# Tuning a nanobody against an HMA domain protein

The target is an HMA domain-containing protein from Gemmatimonadota, or possibly one domain of it.

Target sequence: MTQRSPAQPAVTQPASASRTVTLAVKGMTCAGCVLGTQKVLTRLPGVAKADVSYEKGTAVVTYDPAKVTVEQMIAAIKTLGYTASIVAPATG

Starting nanobody (VHH): EVQLVESGGGLVEAGGSLRLSCVASGLTSDDYVLAWFRQVPGQEREFVSHIFWAFPGTYYADSVKGRFTISRDNAKNAMYLQMNELKPDDTAVYYCAAMELNALGLTEAEEYDFWGQGTQVTVSS

Folding the sequences together gives this model.
Amino acid sequence: MTQRSPAQPAVTQPASASRTVTLAVKGMTCAGCVLGTQKVLTRLPGVAKADVSYEKGTAVVTYDPAKVTVEQMIAAIKTLGYTASIVAPATG
Amino acid sequence: EVQLVESGGGLVEAGGSLRLSCVASGLTSDDYVLAWFRQVPGQEREFVSHIFWAFPGTYYADSVKGRFTISRDNAKNAMYLQMNELKPDDTAVYYCAAMELNALGLTEAEEYDFWGQGTQVTVSS
């Protein structure tokens, strides 16, 4: 008979999307445009949240890259008549 | 159930204008996309334009961009298509269609659940 230590307990992990991307969104000219941009992004499978700023013209999207691509986010924004592009990281 | 009734079709000379109307009833929420499609006999339905019912946002097929304008009047439960600079190639039956909001497939006719009867637009040369 061999004796072995039991396996270690499972670690509980938070449920969350694993990446964030910032998109520059051109064409949002009113307060209602923020709602539309947020809705089309959050309706994509794998998007956990979308923080849309009318003042900055940006959408900061938290997502699961296994389920959705940035190209799909850009296409979803295009359905509203806007355009979107990836914001390059700023140098500090 | 969503019901859609088109009107405003007719015969017009090339270069002319026409305005289509679609009266929608039975929208159970504000989360709909309404669209115009068109069809020539023997061909598949072609996307023309769509509009979001609850918030600003419109989109056009390249073939009509700059000539057609989609709009809506929620108080009248109506969507419109203003067609300017009409060409013989615009001749078709025009359909109003609706679907519940989805971020994908908005230009795909098979994604739309509700359809009007169609209105004929004929552009003479």

Numbering runs sequentially along each chain, without an antibody scheme. All structures and binding outcomes here are computational estimates, and none has been measured.

The site is largely helical. The target's Val40, Leu44 and Leu80 offer nonpolar surface along with Thr79, its Gly32 and Gly36 leave backbone accessible, and its Lys39, Arg43 and Lys78 carry positive charge.

The nanobody uses all three binding loops. In CDR1, Asp31 forms salt bridges. In CDR2, Phe52, Phe55, Pro56 and Tyr59 lie against the target, while His50 and Thr58 hydrogen-bond to its backbone. CDR3 contributes Leu101, Ala103, Leu104 and Leu106. Every mutation below is in the nanobody.

## Trial 1: Leu104Gly

Leu104 rests against the target's Leu44, and glycine removes its side chain. Computed binding goes down sharply from the starting design, and no reliable bound arrangement emerges. Losing a nonpolar contact and loosening CDR3 could both contribute.

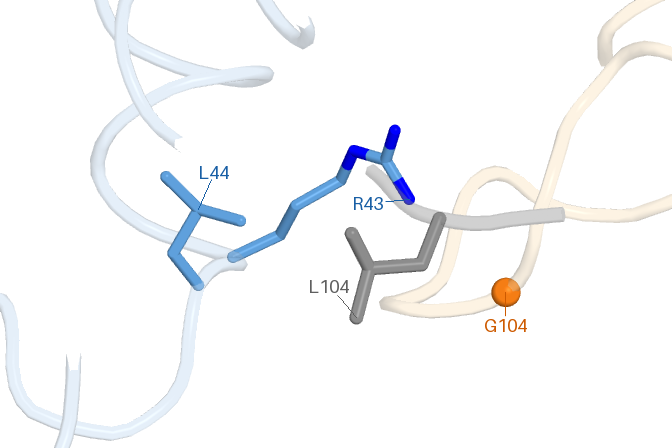
Leu104Gly near the target's Arg43 and Leu44, with the old side chain in gray, the new residue in orange and target residues in blue. Here and below, any dashes link polar atoms that lie close in one sampled model; the text goes by what most predictions agree on, which may be fewer bonds.

## Trial 2: Phe55His

Histidine replaces a phenyl ring that covers the target's Gly36, Lys39 and Leu80. The variant ranks far lower, and its placement on the target is uncertain. A glycine in a helix leaves a flat patch that a large nonpolar ring can cover, and the smaller, more polar histidine probably suits it less.

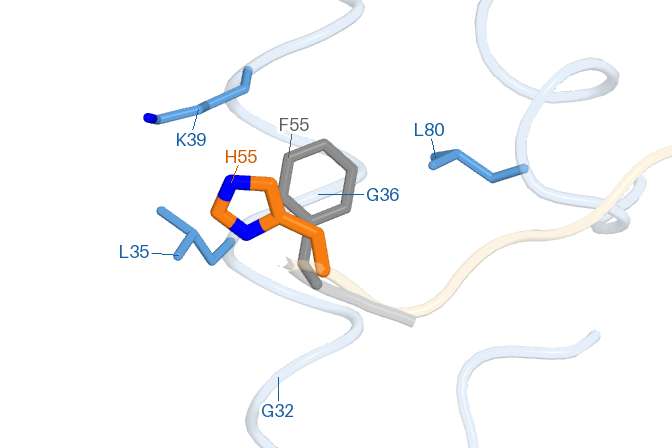
Phe55His laid onto the earlier design's pose, near the target's Gly36, Lys39 and Leu80.

## Trial 3: Asp31Phe/Tyr59Arg/Leu106Thr

Asp31 pairs with the target's Lys39 and Arg43, while Tyr59 contacts its Lys78 and Leu106 its Thr79. Changing all three is expected to hurt binding badly. No dependable complex is predicted. Removing an acid and adding a base seems ill suited to a positive site, though no single mutation can be blamed.

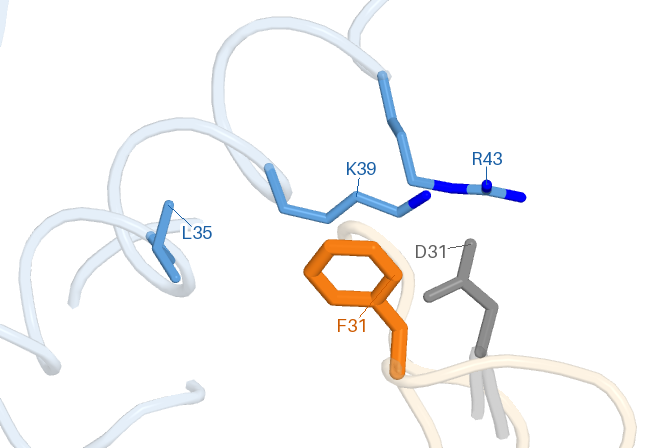
Asp31Phe beside the target's Leu35, Lys39 and Arg43.

## Trial 4: Pro56Val

Pro56 in CDR2 sits against the target's Gly32. With valine there, the design ranks lower. Val56 contacts the target's Cys33 instead, and the nanobody's Ala103 loses contact with the target's Val40. Proline restricts the backbone, so it may hold a loop shape that helps seat the rest of the interface.

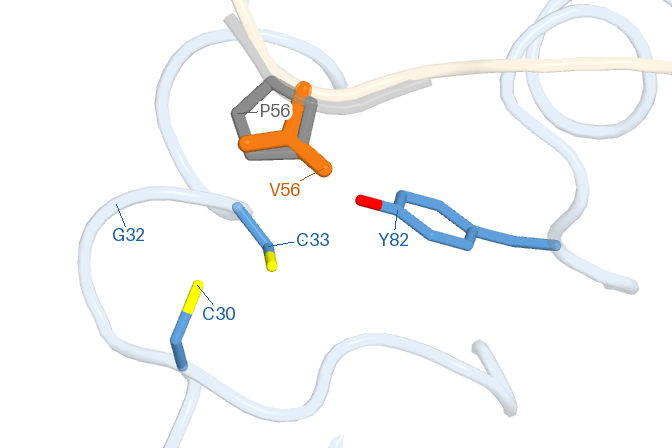
Pro56Val with the target's Cys30, Gly32, Cys33 and Tyr82.

## Trial 5: Tyr59Asn

Tyr59, which leans on the target's Lys78, becomes a small polar residue. The mutation is predicted to diminish binding. Asn59 only grazes the target's Lys78 and Thr79, and the nanobody's Leu101 comes away from the target's Lys39. Asparagine probably supplies too little nonpolar surface here.

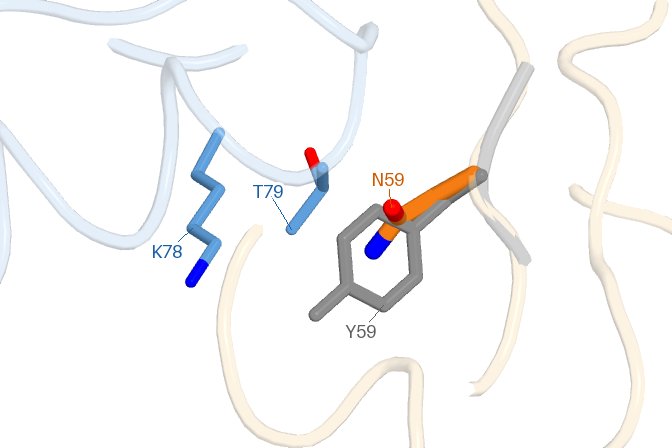
Tyr59Asn next to the target's Lys78 and Thr79.

## Trial 6: Tyr59Lys

The same tyrosine beside the target's Lys78 now becomes lysine. Computed binding falls steeply, leaving no trustworthy picture of the contacts. Repulsion between the two lysines is a plausible cause, and would also fit the arginine in trial 3.

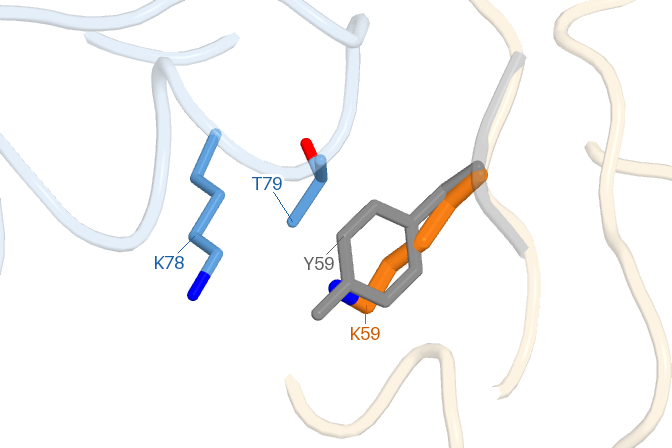
Tyr59Lys overlaid on the earlier design's pose, with the target's Lys78 and Thr79.

## Trial 7: Phe55Met/Thr58Ile/Leu106Met

Phe55 covers the target's Gly36, Lys39 and Leu80, Thr58 makes backbone-to-backbone hydrogen bonds with its Leu80 and Gly81, and Leu106 meets its Thr79. The triple mutant ranks much lower and has no well-defined binding mode. All three replacements are nonpolar, which suggests that shape matters as well as greasiness, but their effects cannot be separated.

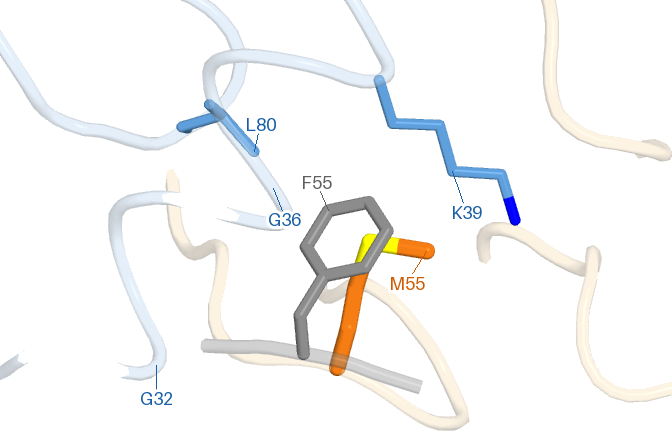
Phe55Met among the target's Gly32, Gly36, Lys39 and Leu80.

## Trial 8: Leu104Asn

Asparagine puts a polar side chain of similar size where Leu104 meets the target's Leu44. This is expected to hurt binding. Asn104 hardly reaches that leucine, and the nanobody's Ala103 separates from the target's Val40. Together with trial 1, this suggests that position 104 needs nonpolar bulk.

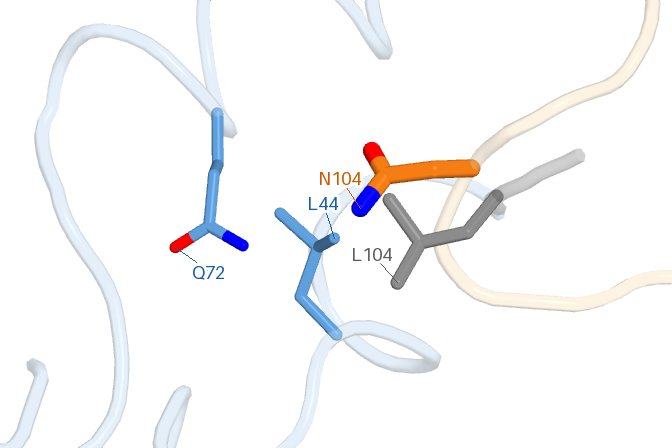
Leu104Asn near the target's Leu44 and Gln72.

## Trial 9: Ala54Gly

Ala54 in CDR2 has no consistent contact with the target, and glycine removes its methyl group. Computed binding goes up, making this the best design so far, and Ala54Gly is carried forward. Gly54 only brushes the target's Leu35, too little to explain the gain. Extra backbone freedom may let the loop settle more comfortably.

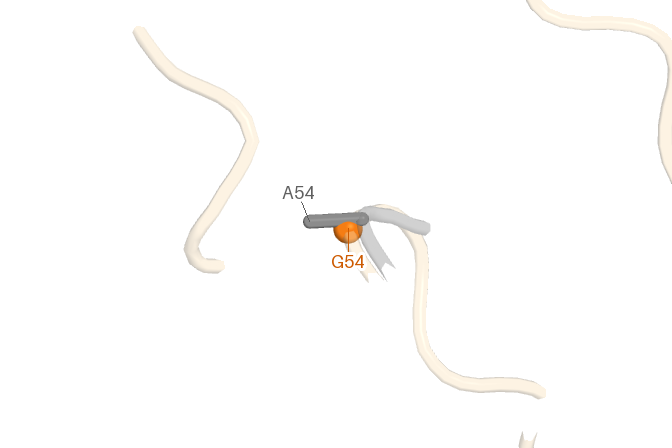
Ala54Gly, with no target residue close enough to be drawn.

## Trial 10: Tyr59Val

In the Gly54 design, Tyr59 touches the target's Lys78 and Thr79. Replacing it with valine ranks higher, so Tyr59Val joins the best design so far.

Val59 keeps the contact with the target's Thr79, and the nanobody's Leu104 gains the target's Ala75 and Ala76. Meanwhile the nanobody's Pro56 leaves the target's Cys30, and its Thr58 loses the hydrogen bond to the target's Gly81. The aromatic ring appears dispensable: a compact side chain that stays nonpolar, unlike asparagine or lysine, may allow a better overall fit.

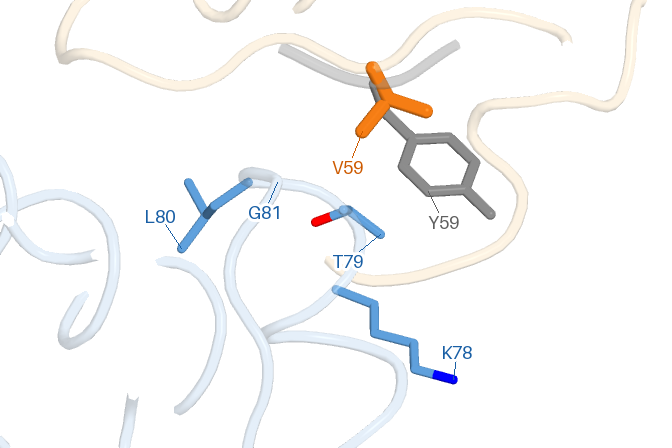
Tyr59Val with the target's Lys78, Thr79, Leu80 and Gly81.

## Trial 11: Phe52Leu/Ala103Tyr/Leu104Ala

Phe52 lies on the target's Val40, Thr79 and Leu80, Ala103 on its Val40 and Leu44, and Leu104 on its Leu44, Gln72, Ala75 and Ala76. These mutations are predicted to diminish binding greatly compared with the best design so far, and the variant cannot be placed with confidence. Shrinking two nonpolar residues may leave gaps, while tyrosine may crowd a space suited to alanine.

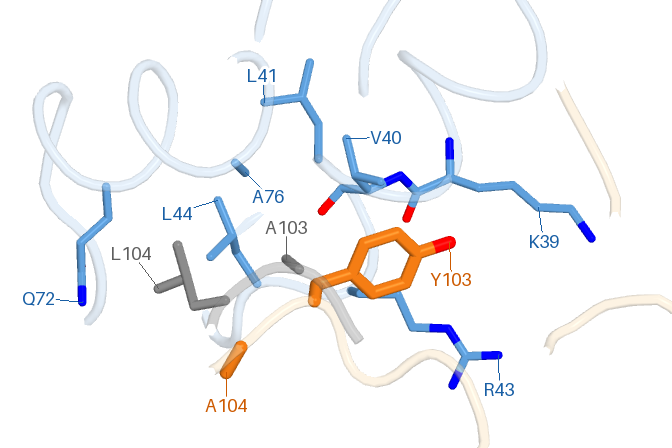
Ala103Tyr/Leu104Ala laid onto the earlier design's pose, near the target's Val40, Arg43, Leu44, Gln72 and Ala76.

## Trial 12: Asp31Glu/Phe52Asp/Leu106Ile

This trial lengthens the acid paired with the target's Lys39 and Arg43, swaps the ring on its Val40, Thr79 and Leu80 for aspartate, and reshapes the leucine on its Thr79. Computed binding goes far down, with no convincing complex. Burying a charge at position 52 is the likeliest problem, although that mutation is not tested alone.

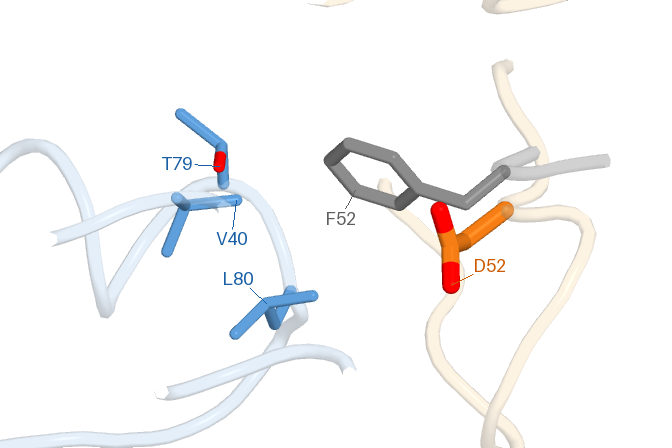
Phe52Asp overlaid on the earlier design's pose, with the target's Val40, Thr79 and Leu80.

## Trial 13: Met99Arg

Met99 in CDR3 makes no lasting contact with the target. The arginine variant ranks lower. Arg99 makes none either, and the nanobody's Ala103 gains a contact with the target's Ala76, so the contacts do not explain the drop. Added positive charge or an altered loop shape could be responsible.

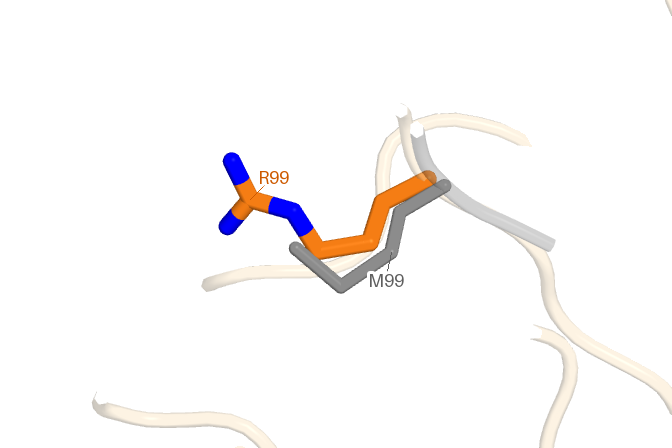
Met99Arg, with no target residue near enough to appear.

## Trial 14: Phe52Leu/Thr58Lys/Leu101Tyr

Phe52 contacts the target's Val40, Thr79 and Leu80, Thr58 bonds to the backbone of its Leu80, and Leu101 lies along its Lys39 and Arg43. The combination is expected to hurt binding severely, and its bound geometry is unresolved. Phe52Leu also appears in trial 11, which casts suspicion on losing that ring, but either accompanying mutation could contribute.

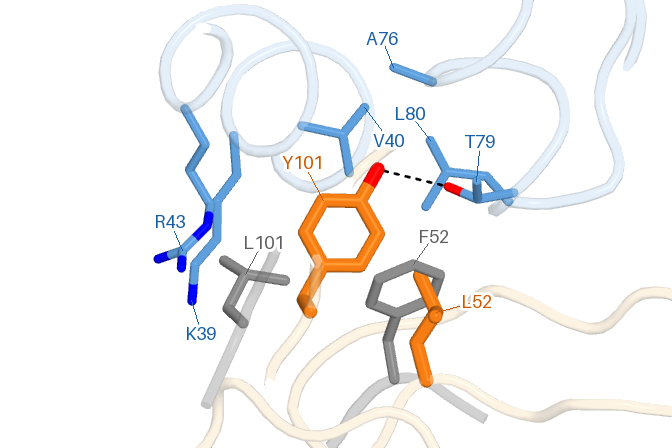
Leu101Tyr and Phe52Leu near the target's Lys39, Val40, Arg43, Thr79 and Leu80.

## Trial 15: Leu101Lys

Lysine replaces the leucine lying against the target's Lys39 and Arg43. The design ranks far lower. Lys101 makes only glancing contact with the target's Arg43, and the nanobody's Ala103 loses the target's Leu44. Lysine and arginine have nonpolar stems that leucine can rest on, whereas their charged tips probably repel another lysine.

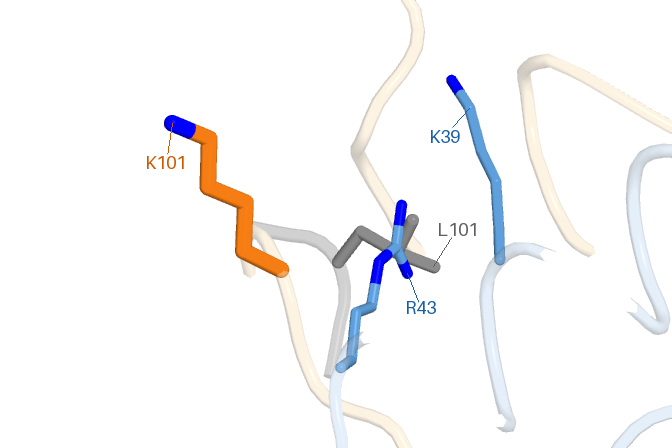
Leu101Lys beside the target's Lys39 and Arg43.

## Trial 16: Met99Arg/Leu101Phe/Asp113Ala

Of these three CDR3 residues, only Leu101 consistently touches the target, at Lys39 and Arg43. Together the mutations are predicted to boost binding, and all three are kept.

Phe101 retains both contacts and adds the target's Val40. The nanobody's Ala103 gains contact with the target's Arg43 and a backbone hydrogen bond to its Thr79, but leaves its Leu44. The nanobody's Pro56 loses the target's Cys33, and Arg99 and Ala113 have no steady target contacts.

The broader ring is an appealing explanation, but no variant isolates it. Met99Arg ranks lower alone, so its cost may be outweighed or altered here.

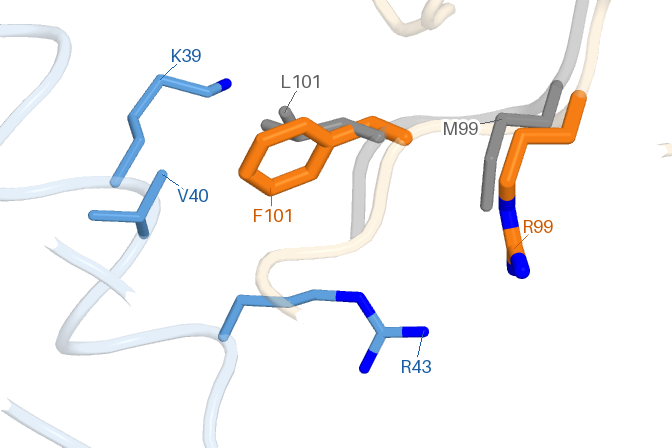
Leu101Phe and Met99Arg with the target's Lys39, Val40 and Arg43.

## The resulting design

The best design overall comes from trial 16 and carries Ala54Gly/Tyr59Val/Met99Arg/Leu101Phe/Asp113Ala. It ranks far higher than the start, and its interface is predicted with confidence.

Final sequence: EVQLVESGGGLVEAGGSLRLSCVASGLTSDDYVLAWFRQVPGQEREFVSHIFWGFPGTVYADSVKGRFTISRDNAKNAMYLQMNELKPDDTAVYYCAAREFNALGLTEAEEYAFWGQGTQVTVSS

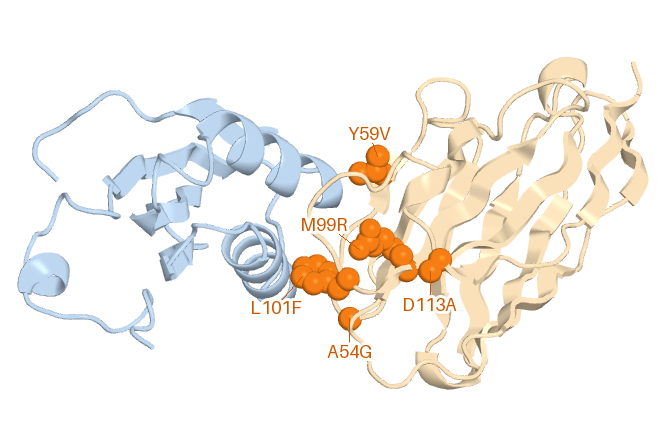
The whole final complex, with the target pale blue, the nanobody pale orange and side chains that differ from the start as orange spheres.

## What this target wants from a binder

The predictions favor closely fitted nonpolar side chains across the target's helices. The nanobody's Phe52 covers the target's Val40, Thr79 and Leu80, and its Phe55 covers the patch around the target's Gly36. Leucine at position 104 suits the target's Leu44, Ala75 and Ala76, while leucine or phenylalanine at 101 suits the stems of its Lys39 and Arg43. The nanobody's Ala103 and Leu106 complete this surface, though neither is varied alone.

Around that core, the favored design keeps a salt bridge from Asp31 to the target's Lys39, plus hydrogen bonds from His50 and Thr58 to the target's backbone. Of the residues tried in CDR2, glycine at 54, proline at 56 and valine at 59 rank highest.

The predictions argue against positive charge at nanobody positions 59 and 101, which face basic target residues, and against smaller or more polar replacements at 55 and 104. Replacing Phe52 also looks risky, although that evidence comes only from combined mutations.